Researcher: The target is the ribonuclease P protein component from Desulfovibrionales: MSRLAWNKERRLLRSPEFKACYEQGKKHFTRSFILFILKRSSPGPGIRLGLTVSKKMGHAVARNRIKRVVREYFRLHQFDFDLPLDVVVVPKRNLEAKQLTLALATEEFTPLLSRLRAEAAAS

The starting nanobody is: EVQLVESGGGVVQPGGSLRLSCAASGFTYSWYYDEWVRQAPGKGPEWVSSISDDGGDIYYADSVKGRFTISRDNSKNTLYLQMNSLRPEDTALYYCAREGIEDGEWESKSSQGTLVTVSS

Predicted structure:
Amino acid sequence: MSRLAWNKERRLLRSPEFKACYEQGKKHFTRSFILFILKRSSPGPGIRLGLTVSKKMGHAVARNRIKRVVREYFRLHQFDFDLPLDVVVVPKRNLEAKQLTLALATEEFTPLLSRLRAEAAAS
Amino acid sequence: EVQLVESGGGVVQPGGSLRLSCAASGFTYSWYYDEWVRQAPGKGPEWVSSISDDGGDIYYADSVKGRFTISRDNSKNTLYLQMNSLRPEDTALYYCAREGIEDGEWESKSSQGTLVTVSS
Repeated sequence: MSRLAWNKERRLLRSPEFKACYEQGKKHFTRSFILFILKRSSPGPGIRLGLTVSKKMGHAVARNRIKRVVREYFRLHQFDFDLPLDVVVVPKRNLEAKQLTLALATEEFTPLLSRLRAEAAAS
Repeated sequence: EVQLVESGGGVVQPGGSLRLSCAASGFTYSWYYDEWVRQAPGKGPEWVSSISDDGGDIYYADSVKGRFTISRDNSKNTLYLQMNSLRPEDTALYYCAREGIEDGEWESKSSQGTLVTVSS
């Protein structure tokens, strides 16, 4: 359990970091999410994660559930996808917070991250 | 001033068709996606469909798949929703929304809505 802790260095915390992902990153769509993914030149600690969960997604409890499940997915898979990427995840309006589970997040994110891992290995 | 203005609502019989339009003006988003949302009387908002700004990513709610088609005409800055095989449960206020990025910040705008009534 503690060996899968999510280091502070793996979090996008500041507005310029979010802006860089939005403006320079590649956009990836899943059924329930948009991911802005920017490849870093510095190796860093692997994937760094930011979340943009607007009030359109519901009350604070609903928004916090979305953040918790998405963070849990990336925490559990941090070594499966050890890539120098900055990732901003934005849920789409069709996502109902109460129906979001780790299984759903896995279904939506793992195929994308697996493809990116394969692309990085081939270069 | 950014604006989304929708049109094309009305009354139609079950099995009929309507085409909604949503004209966008004044937007300076560097990237965006557009969506249709509906709200039936006495109910909360229900997402219907979405399309990316280049038209490459399109998604539908299960309740409308095969009957509704979202599209866009970027030369007219206009979003469309073609609604076929309409059912009474499609009766709702339909509005469009644009979500996107302006100057590195996430922005959102919604229209006021156009009423679609499906009844015999």

Modeller: Every structure and binding outcome here is a computed prediction, not a measurement.

Researcher: If Y33R, E35M and G104S are the only differences from the start, our reference, does binding stay the same?

Modeller: No, predicted binding falls sharply. In the reference, binder Tyr33 rests against target Ile34, Glu35 forms a salt bridge with target Arg93, and the Gly104 backbone hydrogen-bonds to target Glu23. The variant has no reliable pose, but removing an acid and adding a positive charge may suit this basic patch poorly.

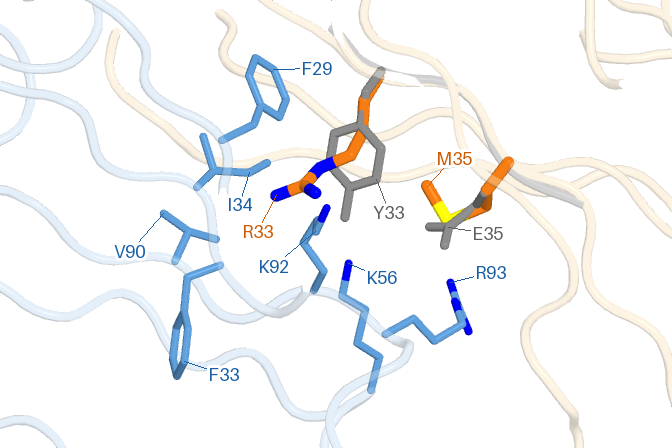
Y33R and E35M are overlaid on the earlier pose, with old side chains gray, new ones orange, and target residues, including Ile34 and Arg93, blue. In every panel, a dashed line is a polar contact in that particular model; some don't hold up in repeat predictions, and the text doesn't count them.

Researcher: Before I order Y33I with D103F, does the pair hurt binding?

Modeller: Yes, predicted binding suffers badly, with no dependable placement. Isoleucine replaces the ring against target Ile34, and phenylalanine replaces an acid that grazes target Lys19 and Glu23. Those modest contacts don't explain so large a loss.

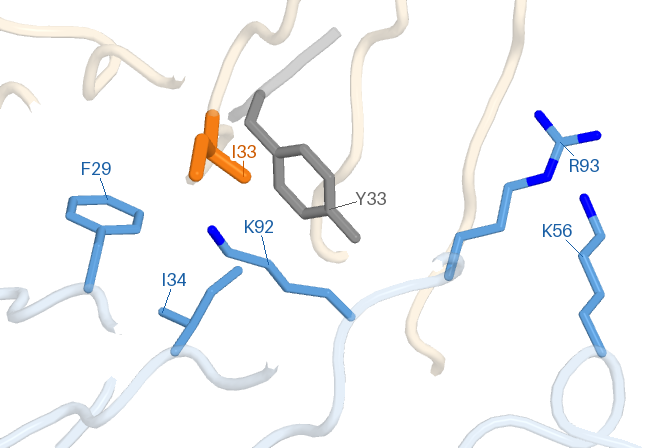
Y33I is shown with target Phe29, Ile34 and Arg93.

Researcher: Which way does affinity move with Y33I, E35S and I101L?

Modeller: Steeply downward in the prediction, and the pose is uncertain. Serine cannot keep the salt bridge to target Arg93, and leucine reshapes a side chain lying against target Tyr22 and Phe36. Any of the three substitutions could contribute.

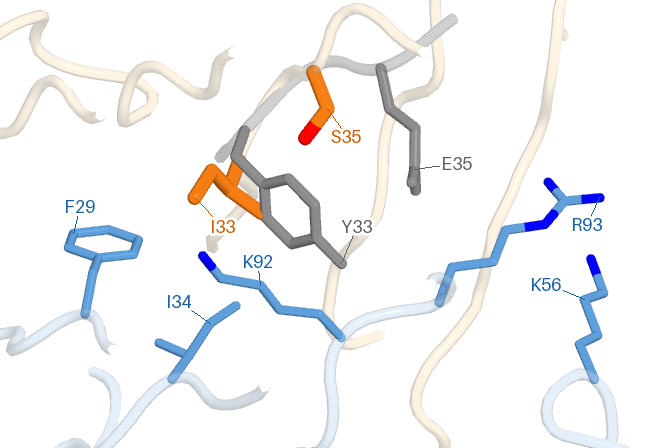
Y33I and E35S appear with target Ile34 and Arg93.

Researcher: Is binding stronger or weaker with Y33Q and E35Q?

Modeller: Much weaker, as modelled, with no trustworthy pose. Gln35 keeps glutamate's size but lacks the charge that pairs with target Arg93, while Gln33 offers target Ile34 a polar amide instead of a ring. Either could matter.

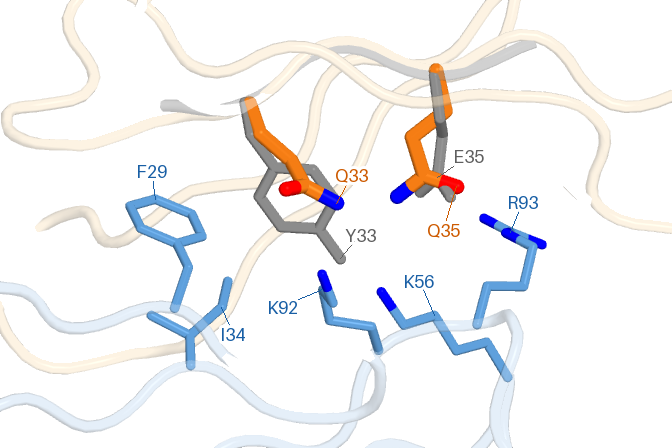
Y33Q and E35Q are overlaid on the earlier pose with target Ile34 and Arg93.

Researcher: Is binding diminished by W31Y, E35S and D57Y?

Modeller: Yes, predicted binding is diminished, so the start remains the reference. Binder Trp31 spans target Lys27, Phe29, Ile34 and Phe36, and binder Asp57 also meets that Phe29. A smaller ring at 31 and the missing acid at 35 are plausible costs, though the variant's placement is unresolved.

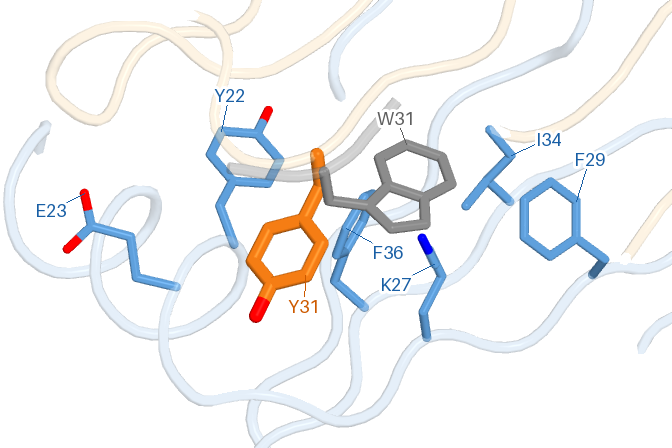
W31Y is shown with target Lys27, Phe29, Ile34 and Phe36.

Researcher: With only D57Y and S108D, does binding remain the same?

Modeller: No, it is predicted to increase, and this variant becomes the reference. Binder Tyr57 keeps the contact with target Phe29 and adds packing and a hydrogen bond to target Lys92, as suits a ring bearing a hydroxyl. Binder position 108 trades a glancing contact with target Arg93 for one with Ser54. Tyrosine's gain is more visible, but neither substitution is isolated.

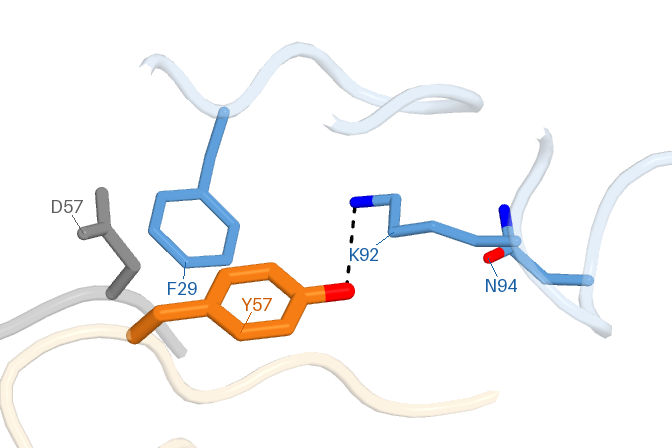
D57Y appears with target Phe29, Lys92 and Asn94.

Researcher: Before I order I101L with W106V, do they hurt binding?

Modeller: Yes, severely, according to the prediction. Binder Trp106 lies against target Tyr22, Phe36, Thr52 and Val90, whereas valine only brushes Thr52, Lys56 and Val90. Binder Leu101 keeps target Tyr22 but loses Phe36. The pose shifts: binder Tyr33 gains contacts, but Trp31 leaves target Phe29, and Glu35 and Val37 stop packing against target Arg93. The hydrophobic patch is probably left underfilled.

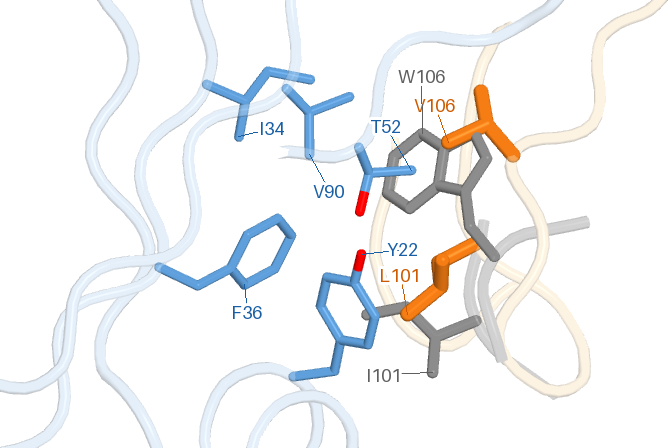
W106V and I101L are shown with target Tyr22, Phe36, Thr52 and Val90.

Researcher: Where does affinity go with W31Y, E35S and W106L?

Modeller: Far downward, as computed, with no credible pose. Both tryptophans touching target Phe36 give way to smaller residues, and an acid paired with target Arg93 disappears, so packing and charge attraction may suffer together.

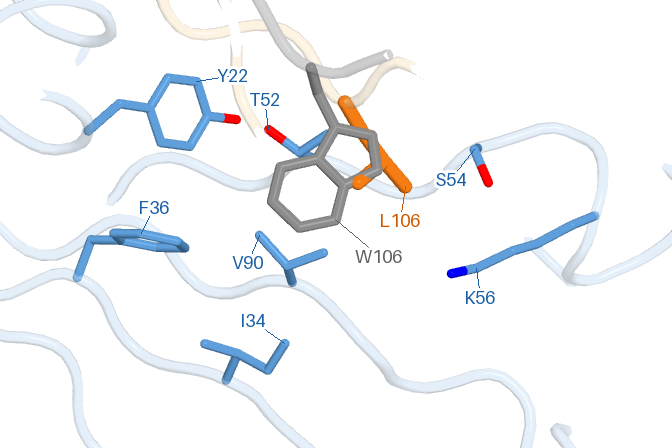
W106L is overlaid on the earlier pose with target Tyr22, Phe36 and Val90.

Researcher: Stronger or weaker with E99R, G104I and D108A?

Modeller: Far weaker in the prediction, and the binder cannot be placed reliably. Its Glu99 bridges target Lys56 and Arg93, which would probably repel arginine. The trial also adds bulk near target Glu23 and removes an acid near target Ser54.

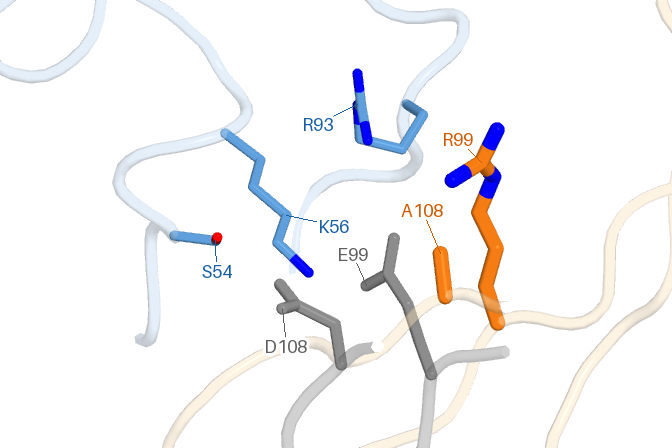
E99R and D108A appear with target Ser54, Lys56 and Arg93.

Researcher: Do Y33E, G104D and W106F diminish binding?

Modeller: Yes, modelled binding is greatly diminished. With the pose uncertain, I can only infer that binder Asp104 repels target Glu23, Phe106 covers less of the patch around target Tyr22, or Glu33 sits poorly beside nonpolar target Ile34.

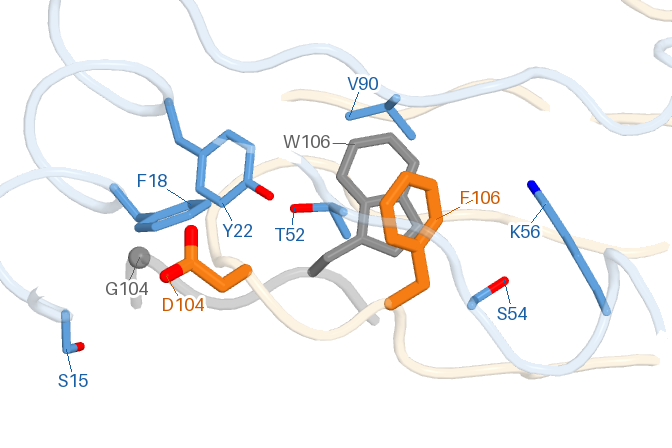
W106F and G104D are overlaid on the earlier pose with target Ser15, Tyr22 and Val90.

Researcher: If just W31Y and Y33I differ from the reference, is binding unchanged?

Modeller: No, predicted binding drops steeply, leaving no convincing pose. Both positions contact target Ile34 in the reference. Tyrosine may not match tryptophan's reach across target Phe29 and Phe36, but its effect cannot be separated from Y33I.

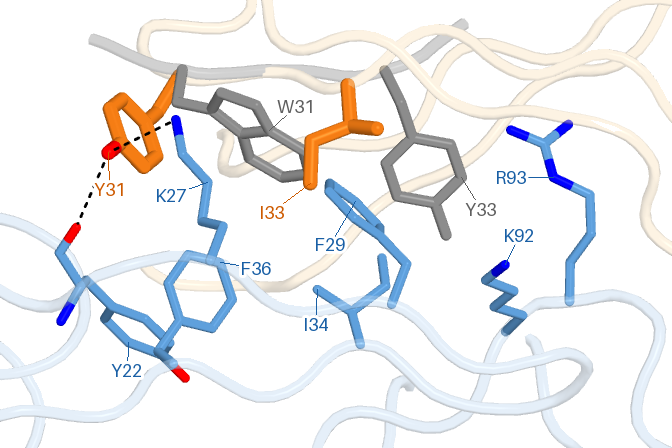
W31Y and Y33I are shown with target Phe29, Ile34 and Phe36.

Researcher: Before Y33L, Y57Q and E99D go on the order sheet, do they hurt binding?

Modeller: No, together they are predicted to help, giving a new reference. The shorter binder Asp99 keeps the salt bridges to target Lys56 and Arg93, and Asp108 gains a hydrogen bond to target Ser54. Yet binder Leu33 has no persistent contact, Gln57 keeps target Phe29 but loses Lys92, Val37 leaves target Arg93, and Asp103 loses a salt bridge to target Lys19. These contacts don't readily explain the improvement.

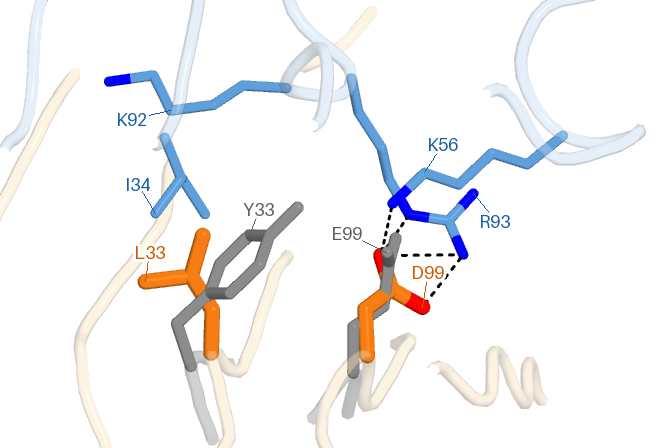
E99D and Y33L appear with target Ile34, Lys56 and Arg93.

Researcher: Which direction does affinity take with Q57Y and E105I?

Modeller: Upward, as predicted, and both substitutions join the reference. Binder Tyr57 stays against target Phe29 and restores the hydrogen bond to target Lys92, while Asp103 regains its bridge to target Lys19. Binder Glu105 only skims target Ser15 and Tyr22, and isoleucine makes no lasting contact, so its share is unclear.

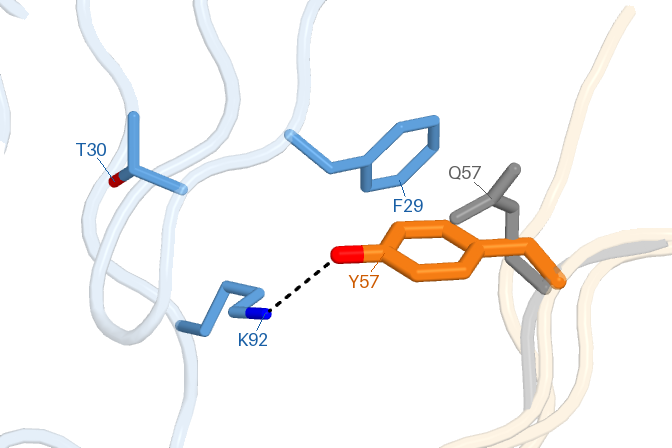
Q57Y is shown with target Phe29, Thr30 and Lys92.

Researcher: Which word fits binding with Y57D and G104D, stronger or weaker?

Modeller: Weaker, by a wide predicted margin, with no settled pose. Binder position 57 gives up the tyrosine that hydrogen-bonds to target Lys92. At 104, an acid arrives where glycine's backbone bonds to target Glu23, possibly causing crowding or repulsion.

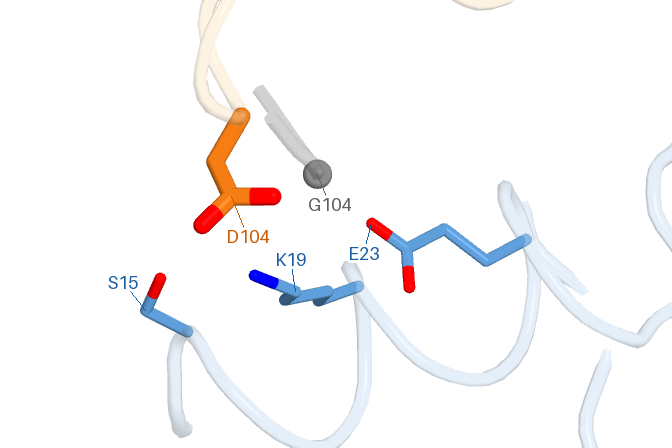
G104D appears with target Ser15, Lys19 and Glu23.

Researcher: Is binding diminished with Y57D, Y59L and G104Q?

Modeller: Yes, greatly, in the prediction. Binder Asp57 loses target Lys92, Asp103 loses its bridge to target Lys19, and Gln104 exchanges the backbone bond to target Glu23 for a hydrogen bond to Ser15 and packing against Tyr22. Gains include binder Leu59 against target Phe29 and Thr30, and a salt bridge from binder Asp53 to target Lys27. Apparently these cannot compensate.

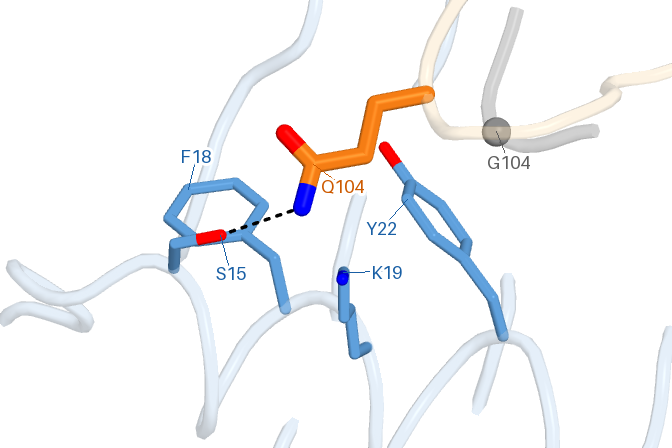
G104Q is shown with target Ser15 and Tyr22, with the old binder overlaid on the new pose.

Researcher: With Y57D, I105E and W106Y as the only differences, does binding hold steady?

Modeller: No, it is expected to fall sharply. Binder Tyr106 touches the same target residues as tryptophan, and Glu105 hydrogen-bonds to target Ser15. However, binder Asp57 lacks the bond to target Lys92, and Asp108 loses a salt bridge to target Lys56. Those losses, or the smaller ring at 106, may be responsible.

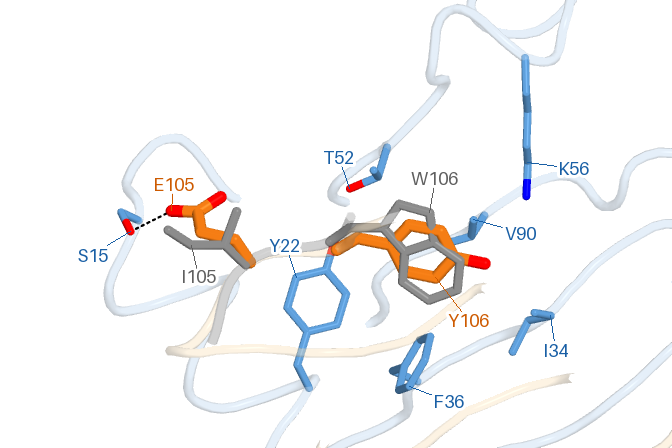
W106Y and I105E appear with target Ser15, Tyr22, Phe36 and Lys56.

Researcher: Which design ranks highest overall?

Modeller: The one carrying Y33L, D57Y, E99D, E105I and S108D, predicted to bind far better than the start: EVQLVESGGGVVQPGGSLRLSCAASGFTYSWYLDEWVRQAPGKGPEWVSSISDDGGYIYYADSVKGRFTISRDNSKNTLYLQMNSLRPEDTALYYCARDGIEDGIWEDKSSQGTLVTVSS

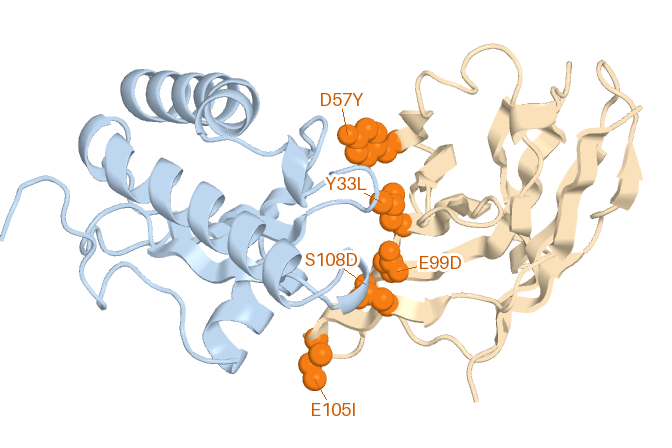
The whole complex shows the target in pale blue and the binder in pale orange, with side chains differing from the start as orange spheres.

Researcher: What does this target want from a binder?

Modeller: The predictions favor large hydrophobic side chains, binder Trp31, Ile101 and Trp106, over the target surface around Tyr22, Phe29 and Phe36. They also favor acids facing its positive charges: Glu35 at target Arg93, Asp99 at target Lys56 and Arg93, Asp103 at target Lys19, and Asp108 at target Lys56. Binder Tyr57 links target Phe29 and Lys92, Trp47 rests on target Arg93 and Asn94, and Gly104 offers its backbone to target Glu23.

They disfavor shrinking Trp31 or Trp106, neutralizing Glu35, reversing the charge at 99, returning to Asp57 or replacing Gly104. Binder position 33 needs no steady contact, although leucine is the only replacement there found in an improved variant. Because every trial combines substitutions, each single-position preference remains an inference.